Side-chain swaps in an antibody Fv against an Acetobacter DUF3850 protein

The target is a DUF3850 domain-containing protein from Acetobacter, possibly a single domain of it: MEHPSRREGVRHKLKIKPSYFAALKRGEKTCEIRLNDRDYRVGDVLDFAPIRDDGTYTGEVATYGVSHVLKDFEGLAEGYVALSLR

The starting Fv is: VH: EVQLVESGPALVKPTQTLTLTCSFSGFSVDSPLLHISWIRQPPGKALEWLALIGLPPKPGYITYSSSLKTRLTISKDTSKSQVVLTMTNMDPVDTATYYCARGYDTEDHFDIRFDLWGRGTLVTVSS VL: QPVLTQPPSASGTPGQRVTISCSGSSSSVEGNLVSWYQQVPGTAPKLLIYGSNKRPSGVPDRFSGSKSATSASLAISGLQSEDEADYYCAAIDLSIDIEVVFGGGTKLTVL

Modelled complex:
Amino acid sequence: MEHPSRREGVRHKLKIKPSYFAALKRGEKTCEIRLNDRDYRVGDVLDFAPIRDDGTYTGEVATYGVSHVLKDFEGLAEGYVALSLR
Amino acid sequence: EVQLVESGPALVKPTQTLTLTCSFSGFSVDSPLLHISWIRQPPGKALEWLALIGLPPKPGYITYSSSLKTRLTISKDTSKSQVVLTMTNMDPVDTATYYCARGYDTEDHFDIRFDLWGRGTLVTVSS
Amino acid sequence: QPVLTQPPSASGTPGQRVTISCSGSSSSVEGNLVSWYQQVPGTAPKLLIYGSNKRPSGVPDRFSGSKSATSASLAISGLQSEDEADYYCAAIDLSIDIEVVFGGGTKLTVL
């Protein structure tokens, strides 16, 4: 019997506000809450691209791994997950 | 009726500036993720995206094809339900059918979809 | 301008399953969502798939999409003669700024 295969980590390119991007880079922000429309899993990689309120891209990217996924938690809106970042 | 209609000249001479208008109707423009793009297709060739402008409420949401951006200007007049593209210094290689298309993106990630297209307008640039 | 790579042609007989690939770079397909368009000759393109694997209302479920790291795939099962068309993929490319890139297109022939 084959062991159930584990999905290889998937890369996701995500938009983020520049202020949150700066907090990520400073190590102050370590969590993301998002609609789980991409089936986020531990081992996935998130590439954050800061997008200003006027829609312009700053040209920067910061990359973090997903170390934990909190889902189906009463304090989260339906379908949302909290992603721990490392 | 939900539709987009392109208008502009059928024939342009080399070096002239092309001005195209996309008139849209039959849908609300109050979605924050709604946009209009211009996309062209030379005869027998692939689609090529040119420019995108966000509709209200996000003024200033504009992006251009990096290879053509010095020749392109996109603007909107939502009171007239129009988006306008200008393309300077036209050349015979710019002969194509020009489409406008409505699209949606998402706030959280890079997801683009063009769910409504105009019929297109053929612009011929004579040599 | 960046272009996503598609096979220039594909073919099948009625009732068969055909797949069309779309590949790109780390700046375009990897980590981003892909959409697919059908273009019958002489007409404007029509959205078939968005979000890599979602169908808009009115698109038959025999059209499906999937995605791996740097590649996306459109599958057409139960091939029908009206499926003869050109097919394009599209994604956002981030190598310079935010821009949309299309594939080179695939001409599907139903034999």

All structures and effects described here come from a structural model, so they are plausible predictions that no experiment has verified.

What happens with H:Glu107 to Gln, H:Asp108 to Ser, H:His109 to Tyr and H:Phe110 to Tyr? (H: and L: mark the heavy and light chains, each numbered sequentially; unprefixed residues are the target's.) In this stretch of CDR-H3, H:Glu107 grazes Lys15, and H:Asp108 makes backbone hydrogen bonds with Lys15 and Arg34. H:His109 lies against Leu14 and Arg38 and hydrogen-bonds to Asp37, while H:Phe110 nestles among Lys13, Lys15, Ala49 and Ile51. Predicted binding is much weaker than for the parent sequence, the best design so far. The model finds no reliable pose, and no single swap can be blamed.

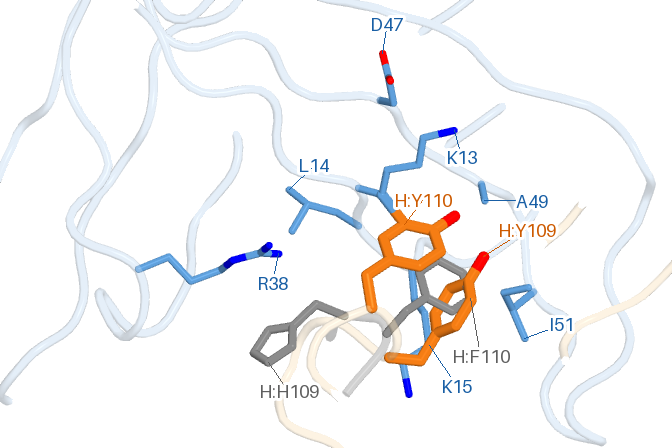
H:His109 to Tyr and H:Phe110 to Tyr near Lys13, Lys15, Arg38 and Ile51, with old side chains gray, new ones orange and target residues blue. The close-ups each come from a single predicted structure, whose polar contacts are dashed; only those that persist from model to model count as bonds in the text.

How do H:His109 to Arg, L:Glu30 to Gly, L:Ile96 to Gly and L:Ile98 to Leu fare? H:His109 bonds to Asp37, and L:Glu30 forms a salt bridge with Arg11 and a backbone hydrogen bond to Lys13. L:Ile98 rests on Tyr57; L:Ile96 has no lasting contact. Computed binding drops sharply, leaving the pose uncertain. Glycine cannot pair with Arg11, which may be part of the cost.

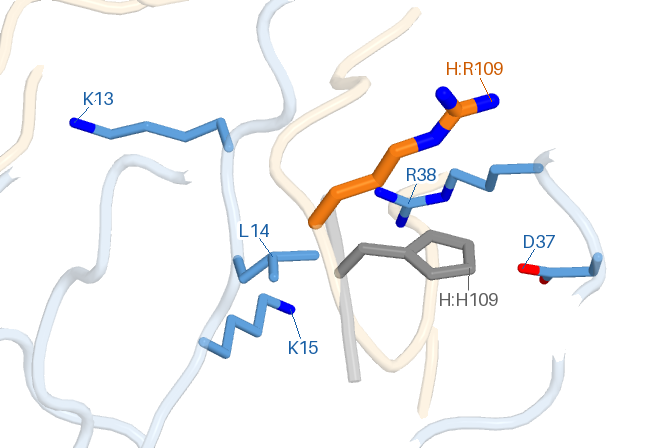
H:His109 to Arg, shown with Leu14, Asp37 and Arg38.

What about H:Tyr61 to Trp, L:Glu30 to Gln, L:Asn32 to Gly and L:Ile98 to Asn? The old residues meet Gly55, Arg11, Lys13 and Tyr57, respectively. The calculation strongly disfavors this set and cannot place it with confidence. Glutamine has glutamate's shape without its charge, so a lost salt bridge is one possible cause, along with reduced packing.

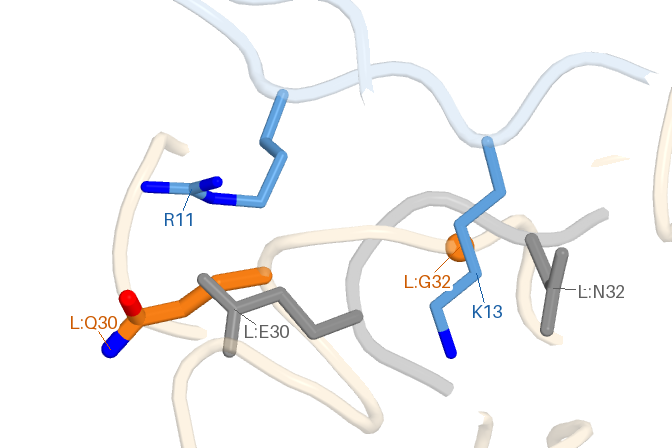
L:Glu30 to Gln and L:Asn32 to Gly beside Arg11 and Lys13.

What follows from L:Ser28 to Asn, L:Glu30 to Lys, L:Asn32 to Ser and L:Leu94 to Gly? Besides the L:Glu30 salt bridge, L:Asn32 leans on Lys13, L:Ser28 brushes it, and L:Leu94 just reaches Lys13 and Tyr57. The variant is far inferior by the score, with no dependable pose. Lysine would put a positive charge beside Arg11, plausibly turning attraction into repulsion.

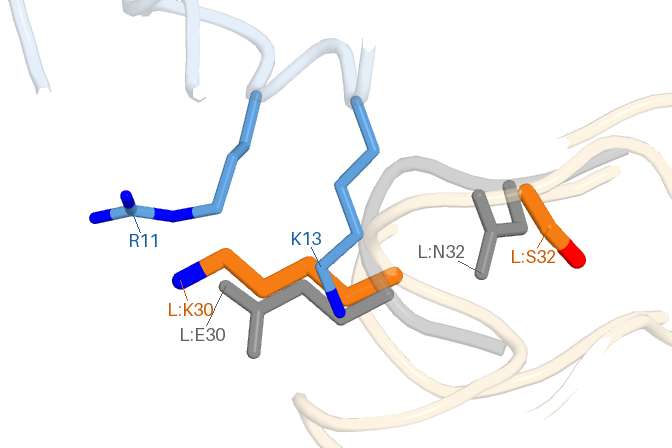
L:Glu30 to Lys and L:Asn32 to Ser, overlaid on the parent's pose near Arg11 and Lys13.

What do H:Gly60 to Lys and H:Phe110 to His do together? H:Gly60 has no steady partner, while H:Phe110 sits between the target's lysines, Ala49 and Ile51. The pair is predicted to weaken binding greatly, and no clear pose emerges. A polar ring may suit these greasy surfaces poorly, though replacing glycine could also strain CDR-H2.

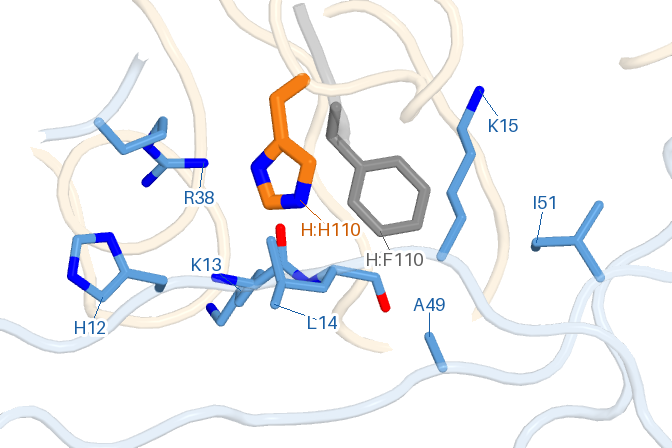
H:Phe110 to His, overlaid on the parent's pose among Lys13, Lys15, Ala49 and Ile51.

How does the model treat H:His109 to Lys, L:Ser26 to Tyr, L:Ser27 to His and L:Asp97 to Glu? H:His109 bonds to Asp37, and L:Ser26 has a backbone hydrogen bond to Lys13. L:Ser27 skims Lys13, as L:Asp97 does Tyr57. Computed binding is about unchanged, so the parent sequence stays. H:Lys109 forms a salt bridge with Asp37 but gives up packing on Leu14 and Arg38. L:Tyr26 keeps the backbone bond, lies against Arg11 and hydrogen-bonds to Asp47. Gains and losses may cancel.

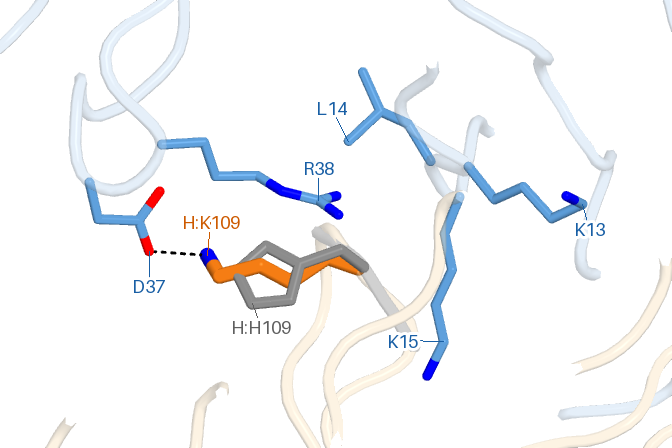
H:His109 to Lys, shown with Leu14, Asp37 and Arg38.

What comes of H:Asp108 to Tyr, L:Asn32 to Ile, L:Leu33 to Tyr and L:Leu94 to Ser? H:Asp108 makes backbone bonds with Lys15 and Arg34, L:Asn32 rests on Lys13, L:Leu33 rests on Arg38, and L:Leu94 lightly touches Lys13 and Tyr57. Predicted binding is weaker. With no trustworthy pose, the contacts cannot say which swap is responsible.

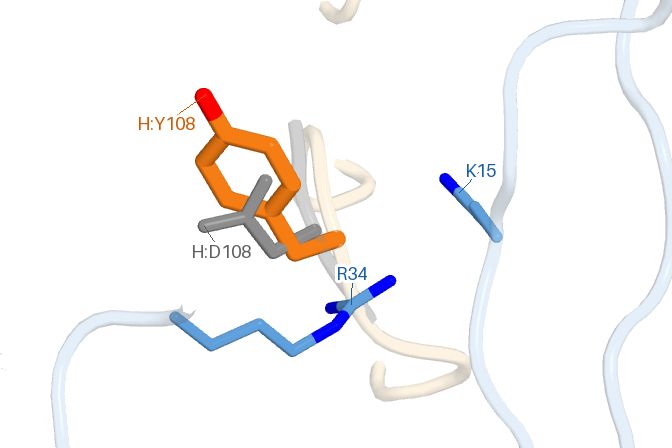
H:Asp108 to Tyr beside Lys15 and Arg34.

What is the effect of H:Tyr61 to Thr, H:Phe110 to Trp, L:Gly31 to Asn and L:Ile98 to Phe? H:Tyr61 covers Gly55, H:Phe110 occupies the Ala49 and Ile51 patch, and L:Ile98 meets Tyr57. L:Gly31 pairs backbone to backbone with Lys13 and also bonds to Arg38. Computed binding goes down steeply, and the pose is unresolved. Added bulk at H:110 or L:31 could crowd the target's strand.

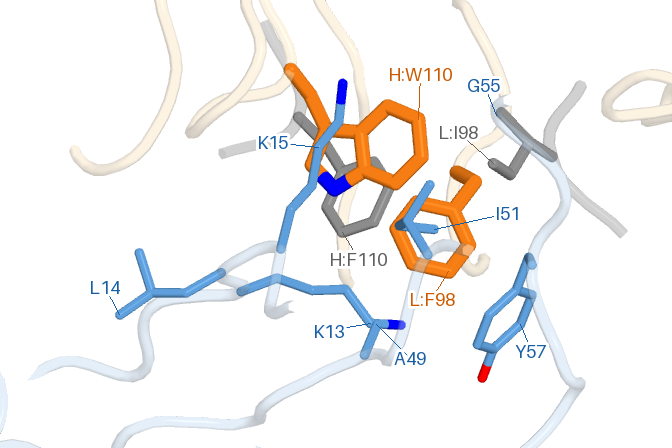
H:Phe110 to Trp and L:Ile98 to Phe, with Lys13, Lys15, Ile51 and Tyr57.

Where do H:Thr106 to Ser and L:Glu30 to Asp lead? H:Thr106 makes a backbone hydrogen bond to Lys15, and L:Glu30 engages Arg11 and Lys13. Predicted binding is stronger, and this variant becomes the parent sequence. Both new residues keep the old contacts, including the salt bridge, so the contacts do not explain the gain. A shorter acid might hold Arg11 with less freedom to move, but either swap could be responsible.

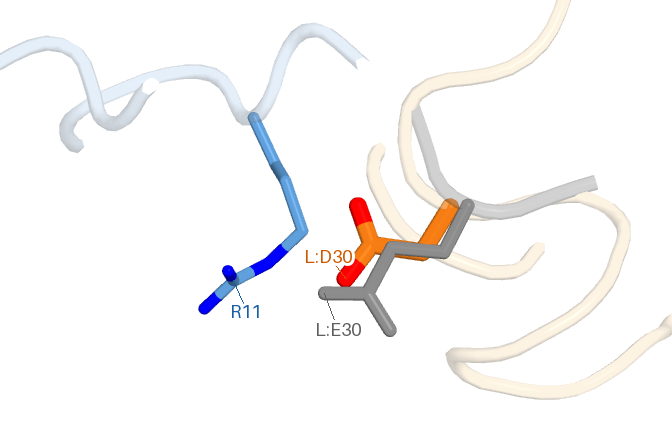
L:Glu30 to Asp beside Arg11.

What happens with H:His109 to Tyr and L:Ile92 to Val? In the current parent, H:His109 lies against Asp37 and Arg38, hydrogen-bonds to both, and makes a backbone bond to Lys15. L:Ile92 has no regular contact. The calculation favors the pair, and both swaps carry forward. H:Tyr109 loses the hydrogen bond to Arg38 but keeps the rest, adding packing on Leu14 and a hydrogen bond to Tyr40. A longer ring with a polar tip seems to suit this mixed surface. L:Val92 still makes no steady contact, although an indirect effect is possible.

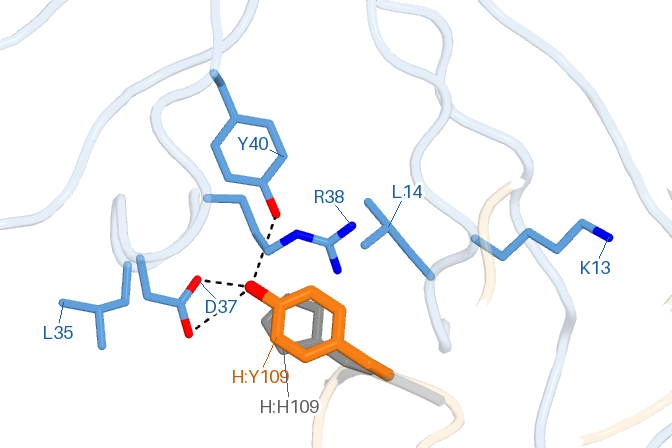
H:His109 to Tyr among Leu14, Asp37, Arg38 and Tyr40.

How about H:Asp105 to Asn, H:Tyr109 to Arg, L:Ser27 to Gly and L:Asp30 to Ser? The two aspartates form salt bridges with Lys15 and Arg11, respectively. H:Tyr109 spans Leu14, Asp37, Arg38 and Tyr40, and L:Ser27 grazes Lys13. This set is predicted to weaken binding severely. Both bridges vanish, and H:Arg109, though it pairs with Asp37, brings its positive charge close to Arg38. These costs apparently outweigh a new backbone bond from L:Gly27 to Lys13 and new packing of H:Tyr61 on Thr56.

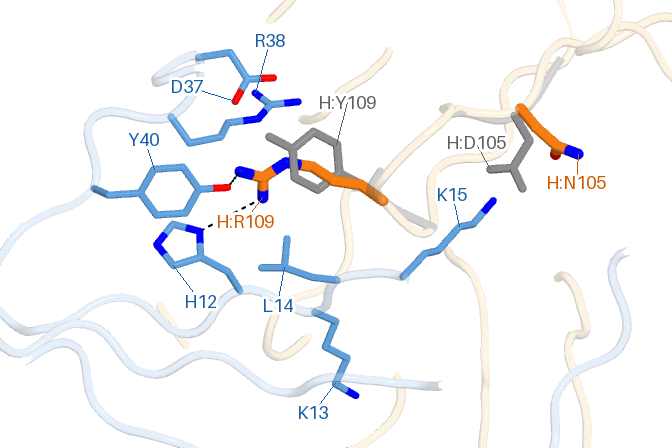
H:Tyr109 to Arg and H:Asp105 to Asn, with Lys15, Asp37, Arg38 and Tyr40.

What results from H:Asp108 to Asn, H:Phe110 to Val, L:Asp30 to Gly and L:Leu94 to Arg? H:Asp108 pairs with the Lys15 backbone, H:Phe110 fills its patch, L:Asp30 holds Arg11, and L:Leu94 now rests on Tyr57. Predicted binding is far weaker, with no settled pose. Removing both the ring and the Arg11 salt bridge probably costs two anchors at once.

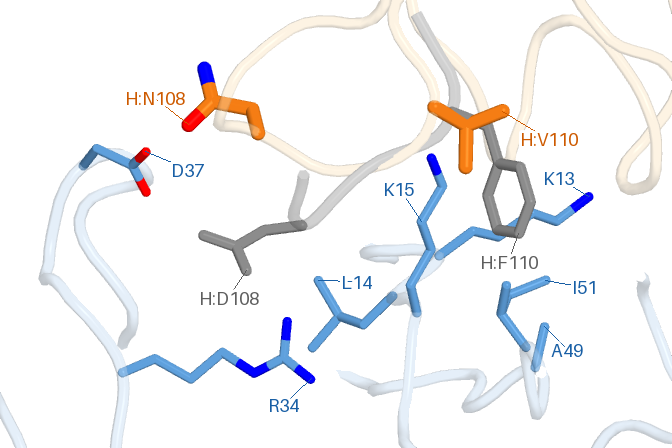
H:Phe110 to Val and H:Asp108 to Asn, overlaid on the parent's pose near Lys15, Arg34 and Ile51.

How do H:Gly60 to Val and H:Phe110 to Leu compare with the parent sequence? H:Gly60 just reaches Asp54, and H:Phe110 contacts Lys13, Lys15, Ala49 and Ile51. The variant is greatly inferior by the score and cannot be placed reliably. Leucine is hydrophobic too, so the flat shape of phenylalanine may matter, but once again the loss of H:Gly60 clouds the reading.

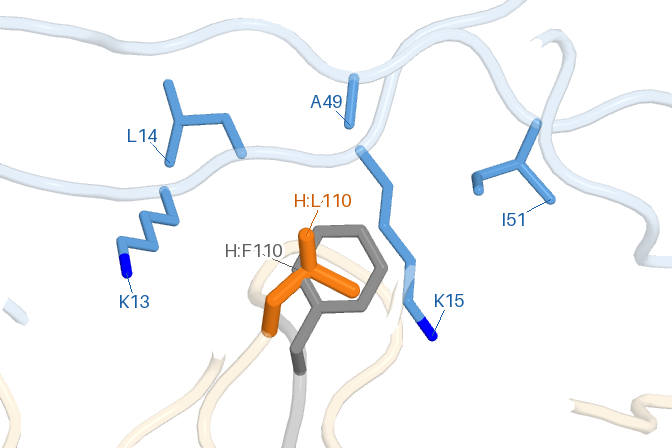
H:Phe110 to Leu among Lys13, Lys15, Ala49 and Ile51.

What do H:Pro59 to Lys and H:Tyr109 to Trp bring? H:Pro59 sits against Asp54, while H:Tyr109 combines packing with hydrogen bonds to Lys15, Asp37 and Tyr40. Computed binding falls a long way. H:Trp109 still covers Leu14, Asp37 and Arg38 but makes none of those bonds, suggesting that a ring alone is not enough. H:Lys59 leaves Asp54 and only brushes Asp53, which may add to the loss. L:Ser27 gains a backbone bond to Lys13.

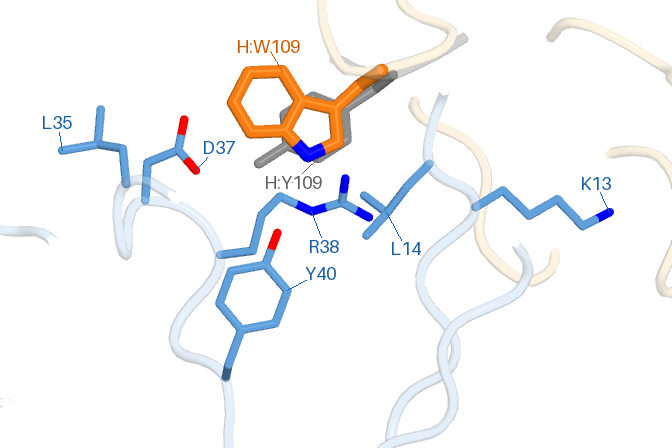
H:Tyr109 to Trp, shown with Leu14, Asp37, Arg38 and Tyr40.

What about H:Val29 to Leu, H:Asp108 to Tyr, L:Ser28 to Asn and L:Ile96 to Leu? H:Asp108 pairs with the Lys15 backbone and L:Ser28 skims Lys13, while the other two have no lasting contact. Computed binding goes up, and all four swaps join the parent sequence. H:Tyr108 keeps the Lys15 pairing and restores the backbone bond to Arg34 seen in the starting design; the other positions gain no contacts. That bond may help, but no swap is isolated. H:Asp108 to Tyr also appeared in an earlier disfavored set, so accompanying swaps and background matter.

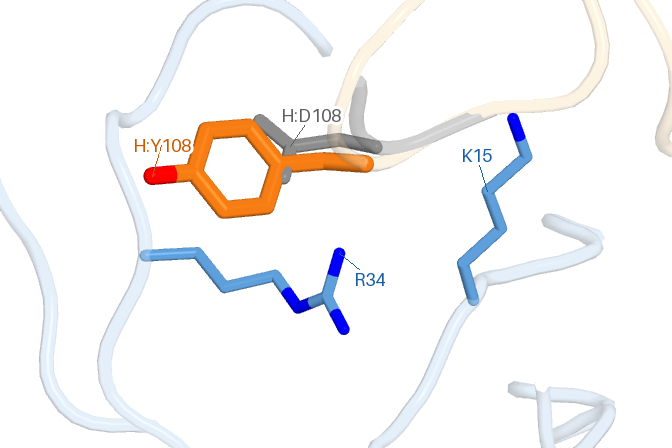
H:Asp108 to Tyr next to Lys15 and Arg34.

What follows from H:Tyr109 to Trp, H:Phe110 to Ser, L:Leu94 to Gly and L:Ile98 to Phe? The heavy-chain rings cover the Asp37 loop and the Ala49 and Ile51 patch, and both light-chain residues rest on Tyr57. The calculation heavily disfavors the variant and offers no convincing pose. Serine and glycine strip away hydrophobic surface, and tryptophan probably forfeits hydrogen bonds again.

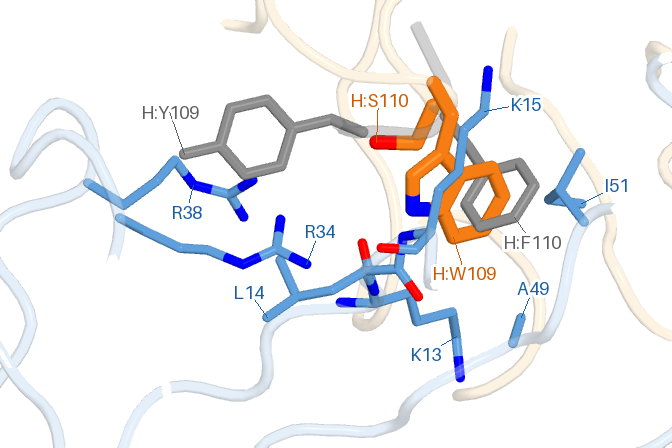
H:Tyr109 to Trp and H:Phe110 to Ser, overlaid on the parent's pose near Lys15, Arg38 and Ile51.

How do H:Tyr61 to Phe, H:Asp105 to Tyr, L:Gly31 to Phe and L:Leu33 to Phe fare? H:Tyr61 covers Gly55, H:Asp105 forms a salt bridge with Lys15, L:Gly31 pairs with the Lys13 backbone, and L:Leu33 grazes Arg38. Predicted binding is much weaker, and the pose is in doubt. Tyrosine cannot keep the salt bridge, and a ring at L:31 may block the close approach of the backbones.

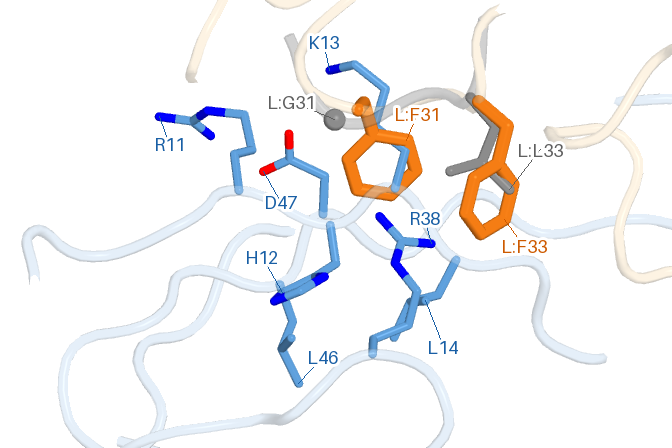
L:Gly31 to Phe and L:Leu33 to Phe, overlaid on the parent's pose near Lys13, Leu14 and Arg38.

What is the effect of H:Pro57 to Asp and H:Glu107 to Pro? H:Pro57 has no steady partner, and H:Glu107 only brushes Lys15. Computed binding stays about level, and the parent sequence is kept. The contacts are unchanged too, which suggests that these side chains contribute little to the interface.

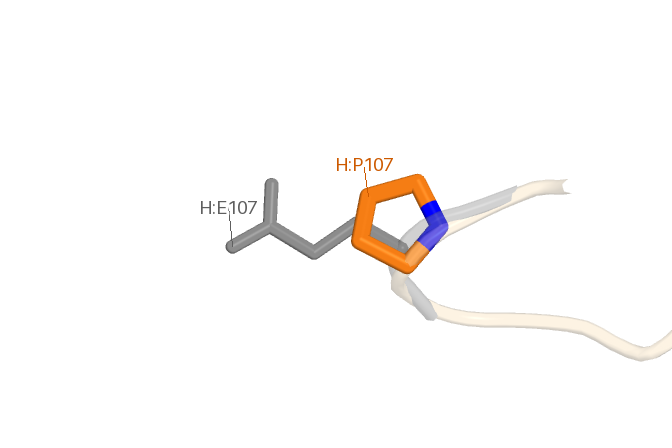
H:Glu107 to Pro, with no target residue close enough to be drawn.

The best design overall carries H:Val29 to Leu, H:Thr106 to Ser, H:Asp108 to Tyr, H:His109 to Tyr, L:Ser28 to Asn, L:Glu30 to Asp, L:Ile92 to Val and L:Ile96 to Leu. Its predicted binding is far stronger than that of the starting Fv, and its interface is modelled with confidence.

Its sequence is: VH: EVQLVESGPALVKPTQTLTLTCSFSGFSLDSPLLHISWIRQPPGKALEWLALIGLPPKPGYITYSSSLKTRLTISKDTSKSQVVLTMTNMDPVDTATYYCARGYDSEYYFDIRFDLWGRGTLVTVSS VL: QPVLTQPPSASGTPGQRVTISCSGSSSNVDGNLVSWYQQVPGTAPKLLIYGSNKRPSGVPDRFSGSKSATSASLAISGLQSEDEADYYCAAVDLSLDIEVVFGGGTKLTVL

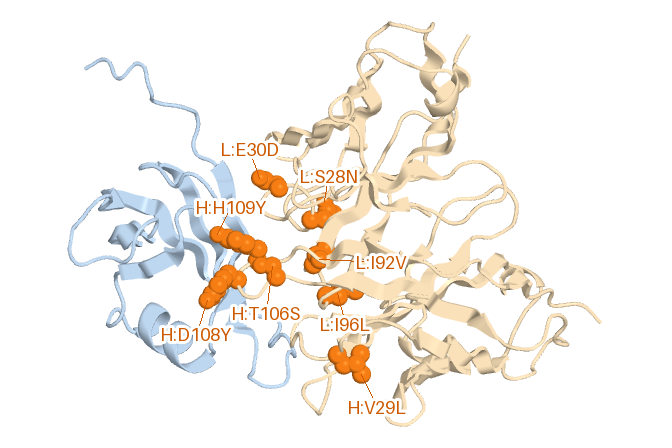
The whole final complex, with the target pale blue, the binder pale orange and side chains that differ from the start as orange spheres.

The predictions favor a binder that grips the target's strand from Arg11 to Lys15 with CDR-H3 and CDR-L1. Backbone hydrogen bonds run from H:106, H:108 and H:109 to Lys15, and from L:26 and L:31 to Lys13; several of these positions accept different side chains, while L:31 seems best left as glycine. Acids are favored at H:105, facing Lys15, and at L:30, facing Arg11. H:109 does best with tyrosine, which both packs and hydrogen-bonds around Leu14, Asp37, Arg38 and Tyr40, and H:110 with phenylalanine against Ala49, Ile51 and the two lysines. At the edges, H:Tyr61 covers Gly55, L:Asn32 rests on Lys13, and hydrophobic L:Leu94 and L:Ile98 meet Tyr57.

The calculation disfavors every variant that removes either acid, replaces H:Phe110 or L:Gly31, or puts arginine or tryptophan at H:109. Since each of those swaps comes with others, they are best avoided as a pattern of risk, with the cost of any one still uncertain.